# An antibody against PncC: reading a surface of lysines, acids and small greasy patches

The target is PncC, a nicotinamide-nucleotide amidohydrolase from a Chlamydiota bacterium. The binder is an antibody Fv, a heavy and a light variable domain.

The site poses a mixed chemical problem. One target helix offers R74, D78, E79 and I82, and another offers E150, Y153 and L154. Between them lie a loop with N122, K123, K124 and P125, a strand edge with H126, I127 and E129, and D157 near the chain's end. Positive and negative charges sit close together, with only small nonpolar patches among them. A side chain that suits one target residue may therefore clash in character with its neighbor.

Target sequence: MSQQEKIHQLLIEKRKTLAIAESCSGGHLAAKFTSIPDASKYFLGSMITYSNALKEKVLSVSKETLRVSGAASRETADEMLIGLMKISDADFGIAVTGIAGPSGGTKEKPIGTVFIAVGAKNKKPHIIECHFEGDRASIMEASCQKALEEFSYLIQD

Starting antibody, heavy and light chains: VH: EVQLVQSGAEVKKPGSSVKVSCKASGGSFSRFANNWVRQAPGQGLEWMGGIVLAYGSINYAQKFQGRVTITADESTSTAYMELSSLRSEDTAVYFCARPRSPASDYLEIWGQGTMVTVSS VL: QSVLTQPPSASGTPGLRVTISCSGSSSRIGRNPINWYQHLPGTAPKLLIHSNKKRRSGVPDRFSGSKSGTSASLAISGLQSEDEADYYCAAYRYSSSIWVFGGGTKLTVL

Predicted starting complex, target first:
């Protein structure tokens, strides 16, 4: 049984909702859930804030955070989740932002640097810094799998 | 440098309440976790609860549920911890603590501590 | 169940190395970063290590942290008499939004 299938069963059982904020994962994380029949019982949707402008306008990520820490940062993942939870009123949320490549990496944040925030309504999120290897598609898929894994731990705990 | 300054020592009778303040210097207050940790004589560190205004998050340790109330006033950058129905075993030093960065998950900045003595 | 277990005491010889262990009762401790605090009675606790192994600015490099699976360790090399203190591991449990502190280890420098 896949991680998303386990999460699906738990969220239905708990009668809790989920919303997602995506950047480098490009909607692939949301697709893990919508591929399962009856996902509408818990899944509110995904906000694919790919550009900094949409992170600001849709999720209220601050210009200062984007300027100082960059889109691929612990701070941006945190604010993406905060904004997501305010707009969606979901019980749980997942936010993903990072550098899938083949360009955009730096010495300090090489390609494959991804930040994942998982959290519950009105609670401080858990933010995970990841360093994946491989091409763009591999990094995007690894980001989704890690997000599902960390979220699964959150809701089972 | 960010500092947490707590209110002074208190002596209380059993059955009464105590309210300890913790004023932060500098910065945005609402996104910081403001936590309370105590140490009774001969005991270890014990987390009591915490508040983060920006998340609407107030959480208490099970041991103190129903007796502890944590509040915060962003306009004065001050957090408060009130412990009611005091007992002699509540005699302890009470610390406030918070992270240095809003996104951090560790208690880097600590107040000086407030001694609360509960005796008749 | 989210208990962090430390030995109640440890001792070491000046100039040598000592380690203090911290273990969790569940596999989820492997997911939660471990922080280490030094506490001298009469003072506030002092953060030494966060995120399993990252030293706080100003902490001597003779203090180091590590984590493997559900077990974490604080190591102090070049032990000095002023290192005699209580040491606590701690972790944040995200599902319940609580802090968990270990019971503490009293380090004696002989």
């Amino acid at each position: 049984m896949s991680q998303q299938e386990k999460i699906h069963q738990l969220l239905i059982e708990k009668r809790k909702t989920l919303a997602i904020a995506e950047s480098c994962s490009g909607g692939h994380l949301a697709a893990k859930f919508t591929s399962i029949p009856d996902a509408s019982k818990y899944f509110l949707g995904s906000m694919i804030t790919y550009s900094n402008a949409l992170k600001e306008k849709v999720l209220s990520v601050s210009k200062e955070t984007l300027r100082v820490s960059g889109a691929a940062s612990r701070e941006t993942a945190d604010e993406m989740l905060i904004g997501l939870m305010k707009i969606s009123d979901a019980d749980f949320g997942i936010a993903v932002t990072g550098i899938a490549g083949p360009s955009g990496g730096t010495k300090e944040k090489p390609i494959g640097t991804v930040f994942i925030a998982v959290g519950a309504k009105n609670k401080k999120p858990h933010i995970i810094e990841c360093h994946f290897e491989g091409d763009r598609a591999s990094i995007m898929e690894a980001s989704c799998q890690k997000a599902l894994e960390e979220f699964s731990y959150l809701i089972q705990d | 440098e960010v500092q947490l300054v707590q209110s002074g020592a208190e002596v209380k009778k059993p059955g009464s309440s105590v309210k300890v303040s913790c004023k932060a210097s500098g910065g945005s207050f609402s996104r910081f976790a403001n936590n309370w940790v105590r140490q009774a004589p001969g005991q270890g560190l014990e987390w009591m609860g915490g508040i983060v205004l920006a998340y609407g998050s107030i959480n208490y340790a099970q041991k103190f549920q129903g007796r502890v109330t944590i509040t915060a006033d962003e306009s004065t950058s001050t957090a408060y911890m009130e412990l009611s129905s005091l007992r002699s075993e509540d005699t302890a030093v009470y610390f406030c603590a918070r992270p240095r960065s809003p996104a951090s998950d560790y208690l880097e900045i600590w107040g000086q501590g407030t001694m609360v003595t509960v005796s008749s | 169940q989210s208990v962090l277990t430390q030995p109640p005491s440890a001792s070491g010889t000046p100039g040598l190395r000592v380690t203090i262990s911290c273990s969790g009762s569940s596999s989820r401790i492997g997911r939660n970063p471990i922080n280490w605090y030094q506490h001298l009675p009469g003072t506030a606790p002092k953060l030494l290590i966060h995120s399993n192994k990252k030293r706080r600015s100003g902490v001597p490099d003779r203090f180091s942290g590590s984590k493997s699976g559900t077990s974490a360790s604080l190591a102090i090399s070049g032990l000095q008499s002023e290192d005699e203190a209580d040491y606590y591991c701690a972790a944040y449990r995200y599902s319940s939004s609580i802090w968990v502190f270990g019971g503490g280890t009293k380090l004696t420098v002989l």

Residues are numbered sequentially along each chain. All structures and outcomes below are a prediction model's view of the interface, not laboratory results.

In the starting model, heavy Y55 hydrogen-bonded to target D78 and packed against I82, K123, K124 and P125. Heavy R31 paired with D78 and E79, and heavy D105 with K124. On the light chain, R28 paired with D157, R31 with E149, and Y94 lay against P125 and H126. Each mutant below was made from the running best at that point.

1. The first mutant carried light Y94→R, in CDR-L3. Light Y94→R vs. the running best: predicted much weaker. The tyrosine had packed on target P125 and H126. With arginine, the model gave no dependable placement, so there are no new contacts to interpret. One plausible reason is that a positive charge suits this spot poorly, with K123 and K124 close by, where an aromatic ring had rested on P125 and H126. The starting design remained the running best.

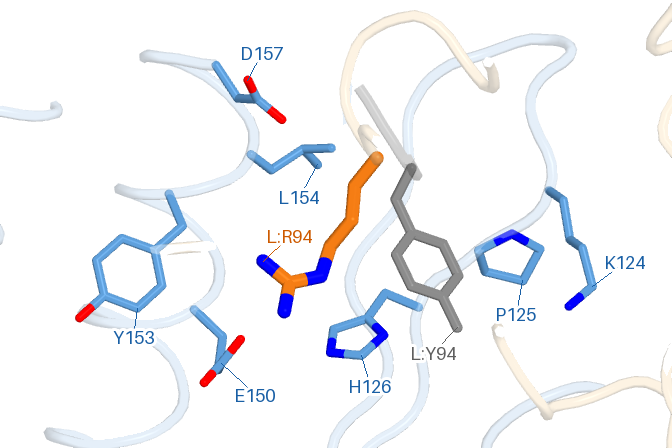
Light Y94→R with target K124, P125, H126, E150, Y153, L154 and D157; the old side chain is gray, the new one orange and the target's residues blue. These views use one predicted model apiece and draw its polar contacts as dashes; some don't hold up in repeat predictions, and the text doesn't count them.

2. The next mutation was heavy A54→V, in CDR-H2 beside Y55. Predicted binding with heavy A54→V improved. The alanine had no steady contact with the target, while the valine just reached I82 on the helix. Since both are nonpolar, a little added greasy surface near I82 may have helped, though so light a contact is thin evidence. The mutation was carried forward, and the design with V54 became the running best.

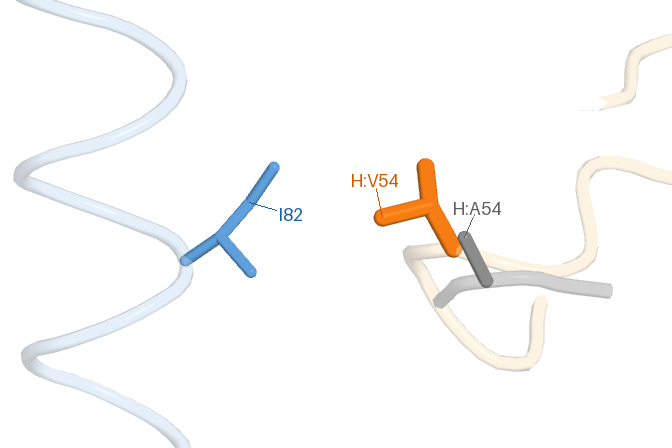
Heavy A54→V beside target I82.

3. Light Y92→P changed another CDR-L3 tyrosine. Once light Y92→P was made, the binder was predicted to grip the target more loosely than the running best did. Y92 had packed on target K124, and the proline made no steady contact. Elsewhere, light Y94 left P125 and hydrogen-bonded to E150, heavy A103 picked up R74, and heavy Y55 lost its packing on D78. The likely cost was the aromatic surface against K124, which the new contacts did not make up for. The running best was unchanged.

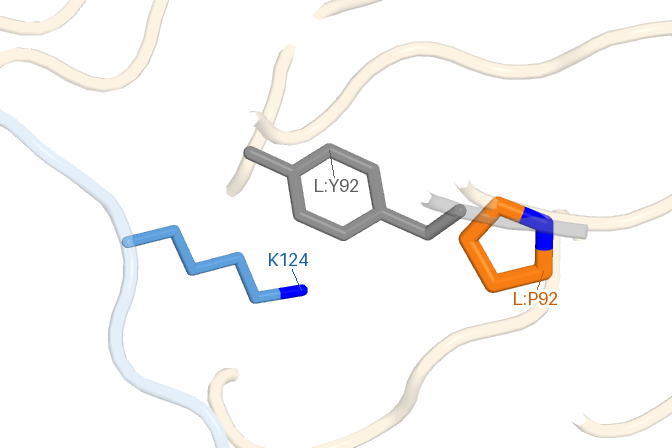
Light Y92→P near target K124.

4. Heavy Y55→N replaced the CDR-H2 tyrosine at the center of the heavy chain's contacts. Heavy Y55→N vs. the running best: predicted much weaker. The tyrosine had hydrogen-bonded to target D78 and packed on D78, I82, K123, K124 and P125. The asparagine kept only a hydrogen bond to the backbone of N122, while heavy A103 gained packing on R74. Asparagine is polar but small, so it probably could not replace the tyrosine's broad ring. The mutation was dropped.

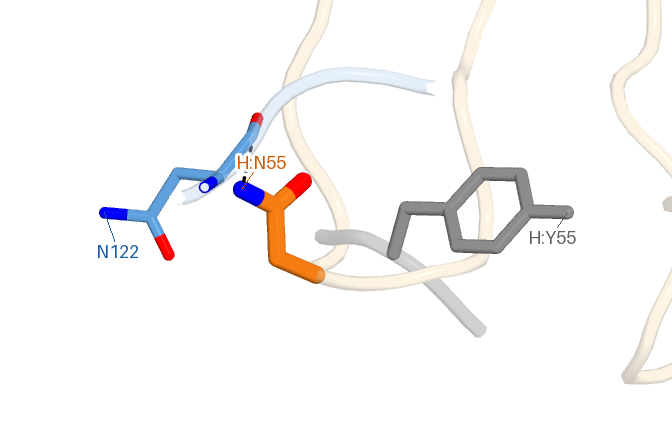
Heavy Y55→N near target N122, with the old binder laid onto the new pose.

5. Light Y92→Q returned to the tyrosine that packed on K124. Predicted binding with light Y92→Q worsened. Like proline, glutamine made no steady contact with the target. Light Y94 again moved off P125, this time hydrogen-bonding to E150 and packing on Y153. Heavy A103 gained R74, and heavy Y55 lost D78. Glutamine is polar and flexible but has no aromatic ring, so this result also fits the idea that the ring against K124 matters. The running best kept Y92.

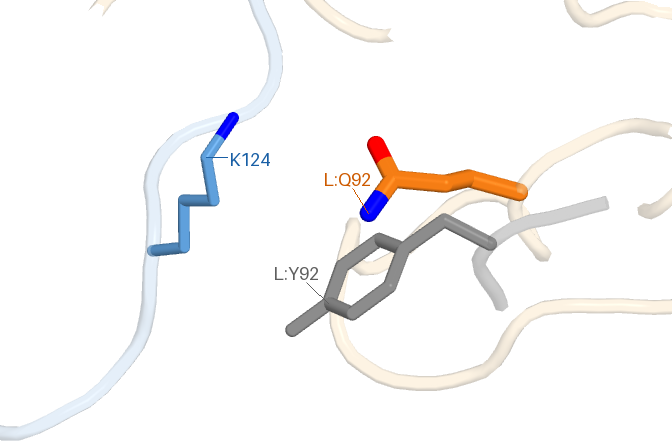
Light Y92→Q near target K124.

6. Heavy D105→W put a large aromatic residue into CDR-H3. Once heavy D105→W was made, the binder was predicted to grip the target more loosely than the running best did. D105 had paired with target K124 in the starting model but held no steady contact in the running best, and the tryptophan only grazed K124. Heavy V52 gained packing on K124, heavy N59 a hydrogen bond to K123, and heavy A103 packing on R74. Against that, light K54 lost its salt bridge with E129, light Y92 its packing on K124, and heavy Y55 its packing on D78. Losing a negative charge near the lysines may also have hurt, but the contacts don't settle it. D105 stayed.

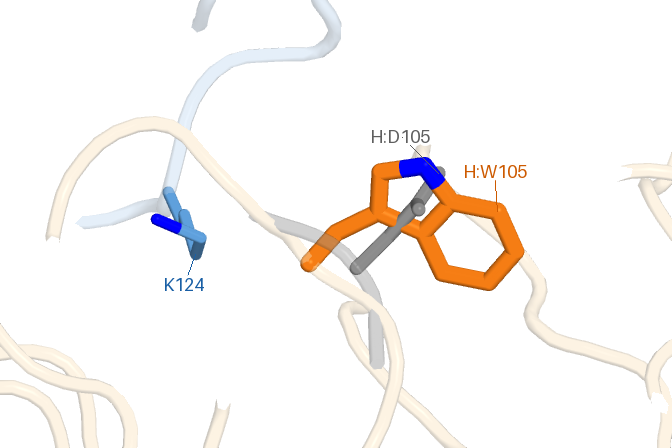
Heavy D105→W near target K124.

7. Heavy P99→D introduced an acid near the start of CDR-H3. Heavy P99→D vs. the running best: predicted stronger. The proline had no steady contact, whereas the aspartate formed a salt bridge with target K124. The whole pose shifted as well. Heavy V52 now packed on K124, S57 on K123, and P102 on D78, while Y55 and A103 gave up packing on D78 and P102 lost its backbone hydrogen bond to K124. Opposite charges attract, so the new pairing is a reasonable explanation, although the shift may have contributed. The running best now carried V54 and D99.

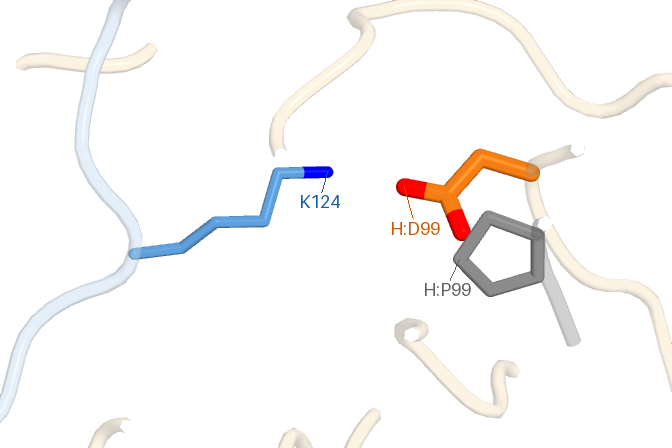
Heavy P99→D with target K124.

8. Heavy Y55→N was tried again, now in the shifted pose. Predicted binding with heavy Y55→N worsened by a wide margin. Y55 had been hydrogen-bonded to target D78 and packed on I82, K123, K124 and P125. The asparagine made a single hydrogen bond to the backbone of K123. Heavy A33 gained packing on K124, but heavy A103 lost its backbone hydrogen bond to R74. As before, the small amide probably could not cover what the tyrosine covered, and the same large loss appeared in two different backgrounds. Y55 was kept.

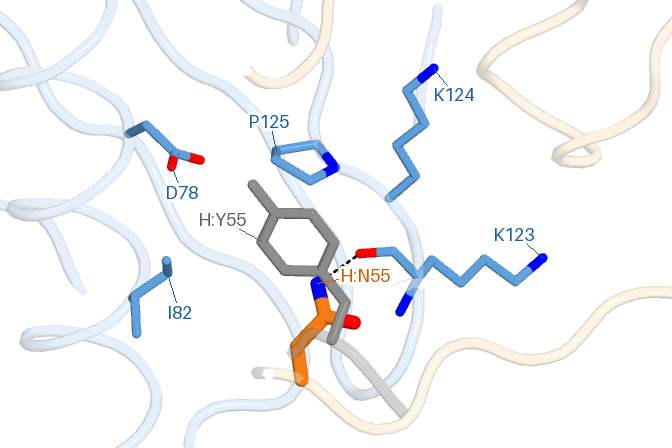
Heavy Y55→N with target D78, I82, K123, K124 and P125.

9. Heavy A103→D placed a second new acid in CDR-H3. Once heavy A103→D was made, the binder was predicted to grip the target far more loosely than the running best did. The alanine had made a backbone hydrogen bond to target R74 and packed on P125 and I127. The aspartate did form a salt bridge with R74, but the nonpolar contacts went. So did heavy V52's packing on K124 and light Y94's contacts with E150 and L154, while Y94 gained P125. A charged group is probably a poor replacement beside nonpolar P125 and I127, even with an arginine in reach. A103 remained.

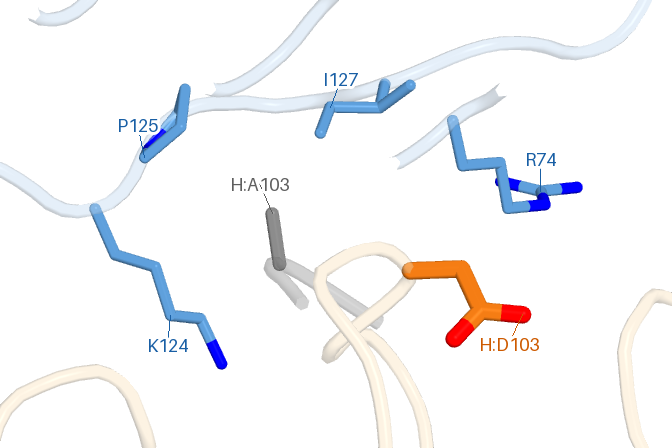
Heavy A103→D with target R74, K124, P125 and I127.

10. Light Y94→F removed only the tyrosine's hydroxyl. Light Y94→F vs. the running best: predicted equivalent. The tyrosine had packed on target H126 and L154 and hydrogen-bonded to E150. The phenylalanine kept both packing contacts, added Y153, and lost the hydrogen bond. This suggests that the aromatic ring does most of the work here and that the polar contact with E150 can be spared. The running best kept its tyrosine.

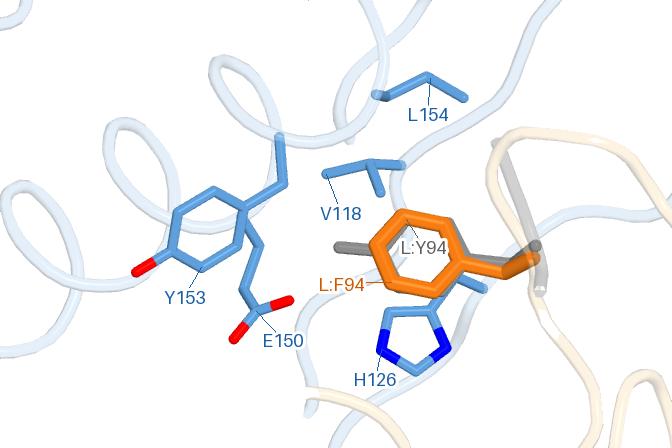
Light Y94→F with target V118, H126, E150, Y153 and L154.

11. Light R28→V removed a positive charge from CDR-L1. Predicted binding with light R28→V held. R28 had paired with D157 in the starting model, but in the running best neither it nor the valine touched the target steadily. Light Y94 gained a backbone hydrogen bond to K123 and lost packing on L154, and light S97 gained a hydrogen bond to K123. With no contact at stake, a change at position 28 would be expected to matter little. The mutation was not carried forward.

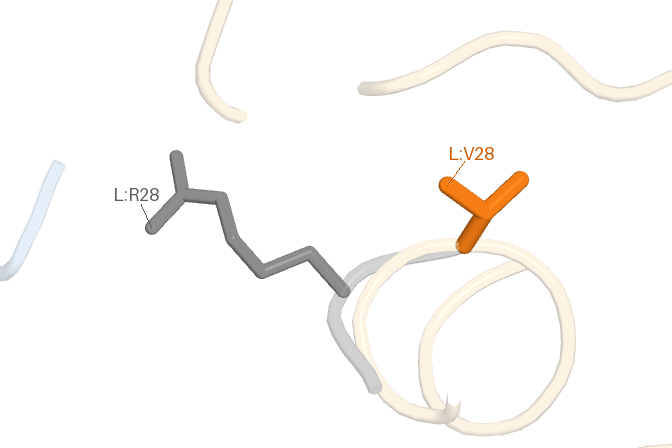
Light R28→V, with the old binder laid onto the new pose and no target residue close enough to be drawn.

12. Light S95→L swapped a small polar residue in CDR-L3 for a larger nonpolar one. Once light S95→L was made, the binder was predicted to grip the target about as tightly as the running best did. The serine had made a backbone hydrogen bond to target K123 and packed on L154 and D157, and the leucine kept only D157. Light Y94 gained a hydrogen bond to H126 but lost E150 and L154, and heavy V52 lost K124. On paper more was lost than gained, so the contacts don't explain the even result. S95 stayed.

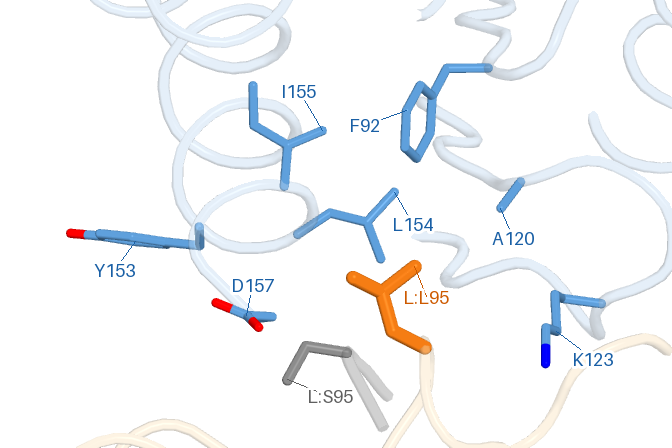
Light S95→L with target F92, A120, K123, Y153, L154, I155 and D157.

13. Light N32→W added a bulky aromatic to CDR-L1. Light N32→W vs. the running best: predicted equivalent. The asparagine had no steady contact, and the tryptophan only brushed target D157, while neighboring light R31 gained a salt bridge with D157. Aromatic bulk probably brings little when it finds so little surface to cover. The running best was unchanged.

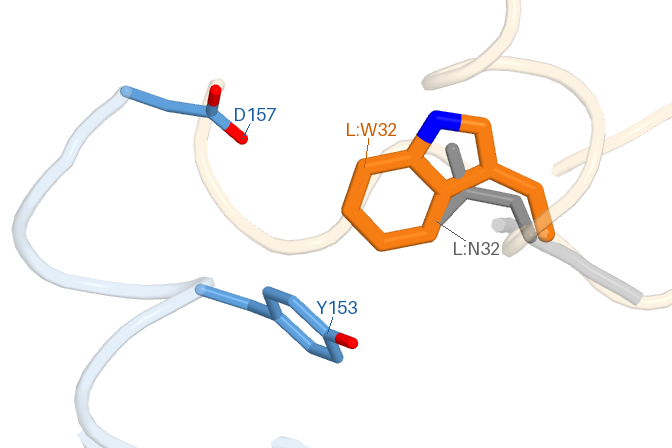
Light N32→W near target Y153 and D157.

14. Light R93→T shortened a CDR-L3 side chain and removed its charge. Predicted binding with light R93→T held. The arginine had made only slight contact with target D157, and the threonine made none. So weak a contact was probably contributing little in this pose. R93 was retained.

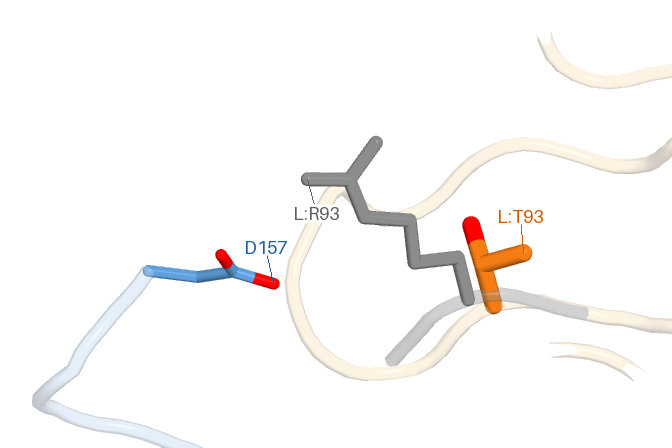
Light R93→T near target D157.

15. Heavy V52→Y enlarged a CDR-H2 side chain already resting on K124. Once heavy V52→Y was made, the binder was predicted to grip the target more tightly than the running best did. Both residues packed on K124. Around them, heavy Y55 regained D78, P102 regained its backbone hydrogen bond to K124, and A103 gained R74, while P102 gave up D78 and A103 gave up P125 and I127. An aromatic ring can offer the lysine a larger surface than valine, which may be the reason. The mutation was carried forward, joining V54 and D99.

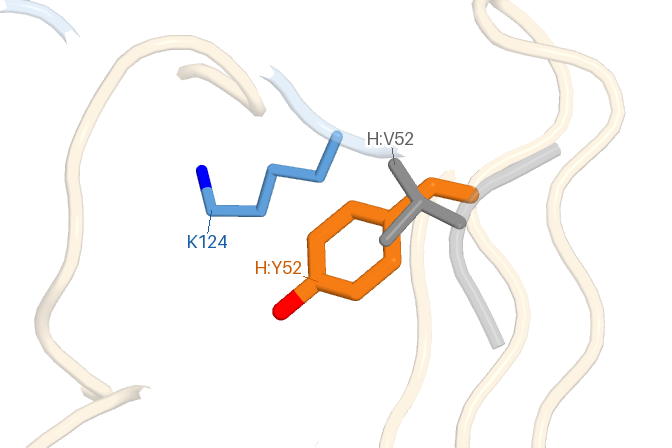
Heavy V52→Y with target K124.

16. Heavy A103→V tested a slightly larger nonpolar residue in CDR-H3. Heavy A103→V vs. the running best: predicted equivalent. The alanine had packed on target R74 and D78 and made a backbone hydrogen bond to R74. The valine packed on R74, E75, D78 and I127 but lost that hydrogen bond. Heavy S57 gained a hydrogen bond to the backbone of N122 and light R31 one to Y153, while light S95 lost its backbone hydrogen bond to K123. Extra packing may simply have offset the lost hydrogen bonds. A103 stayed.

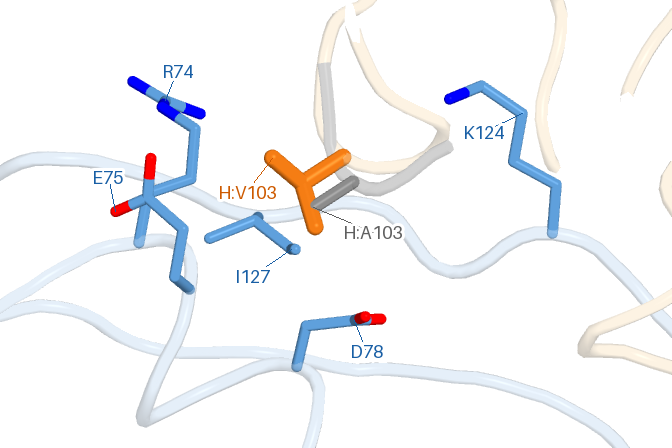
Heavy A103→V with target R74, E75, D78, K124 and I127.

The overall best was therefore the design with heavy A54→V, P99→D and V52→Y, predicted to bind far more strongly than the start.

Final antibody, heavy and light chains: VH: EVQLVQSGAEVKKPGSSVKVSCKASGGSFSRFANNWVRQAPGQGLEWMGGIYLVYGSINYAQKFQGRVTITADESTSTAYMELSSLRSEDTAVYFCARDRSPASDYLEIWGQGTMVTVSS VL: QSVLTQPPSASGTPGLRVTISCSGSSSRIGRNPINWYQHLPGTAPKLLIHSNKKRRSGVPDRFSGSKSGTSASLAISGLQSEDEADYYCAAYRYSSSIWVFGGGTKLTVL

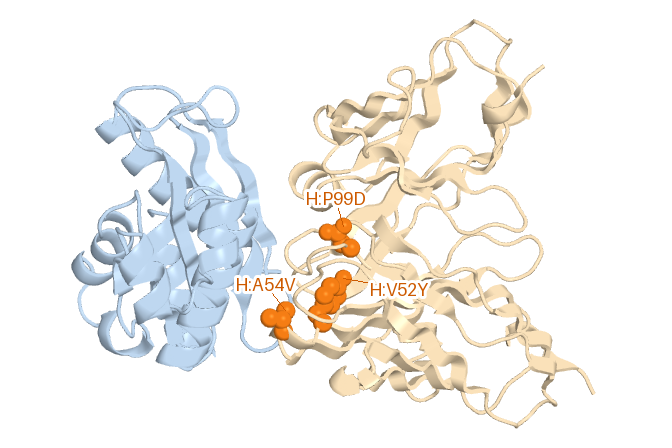
The whole final complex, with the target pale blue, the binder pale orange, and the side chains that differ from the start shown as orange spheres.

**What this target wants from a binder**

The predictions favor building around target K124 and its neighbors. Heavy Y55 looks most important: it spans D78, I82 and the lysine loop, and asparagine failed there twice. Light Y92 needs its ring against K124, since neither proline nor glutamine held that contact. Heavy 52 favored tyrosine over valine on the same lysine. Heavy 99 favored an acid that can pair with K124, though the pose moved too.

Light 94 wants an aromatic: phenylalanine matched tyrosine, while arginine was much worse. Heavy 103 suits a small nonpolar residue, either alanine or valine, and an acid there is best avoided despite nearby R74. Heavy 54 favored valine, perhaps for its touch on I82. Heavy 105 is better left as aspartate than made tryptophan, for reasons that remain unclear.

Light 28, 32, 93 and 95 tolerated the single changes tried, so they look like freer positions. That holds for the pose in which they were tested; in the final model light R93 pairs with D157, and its removal was not tried there. The broader lesson is to give the lysines aromatic surface and a well-placed acid, and not to assume that any new salt bridge will pay for the packing it displaces.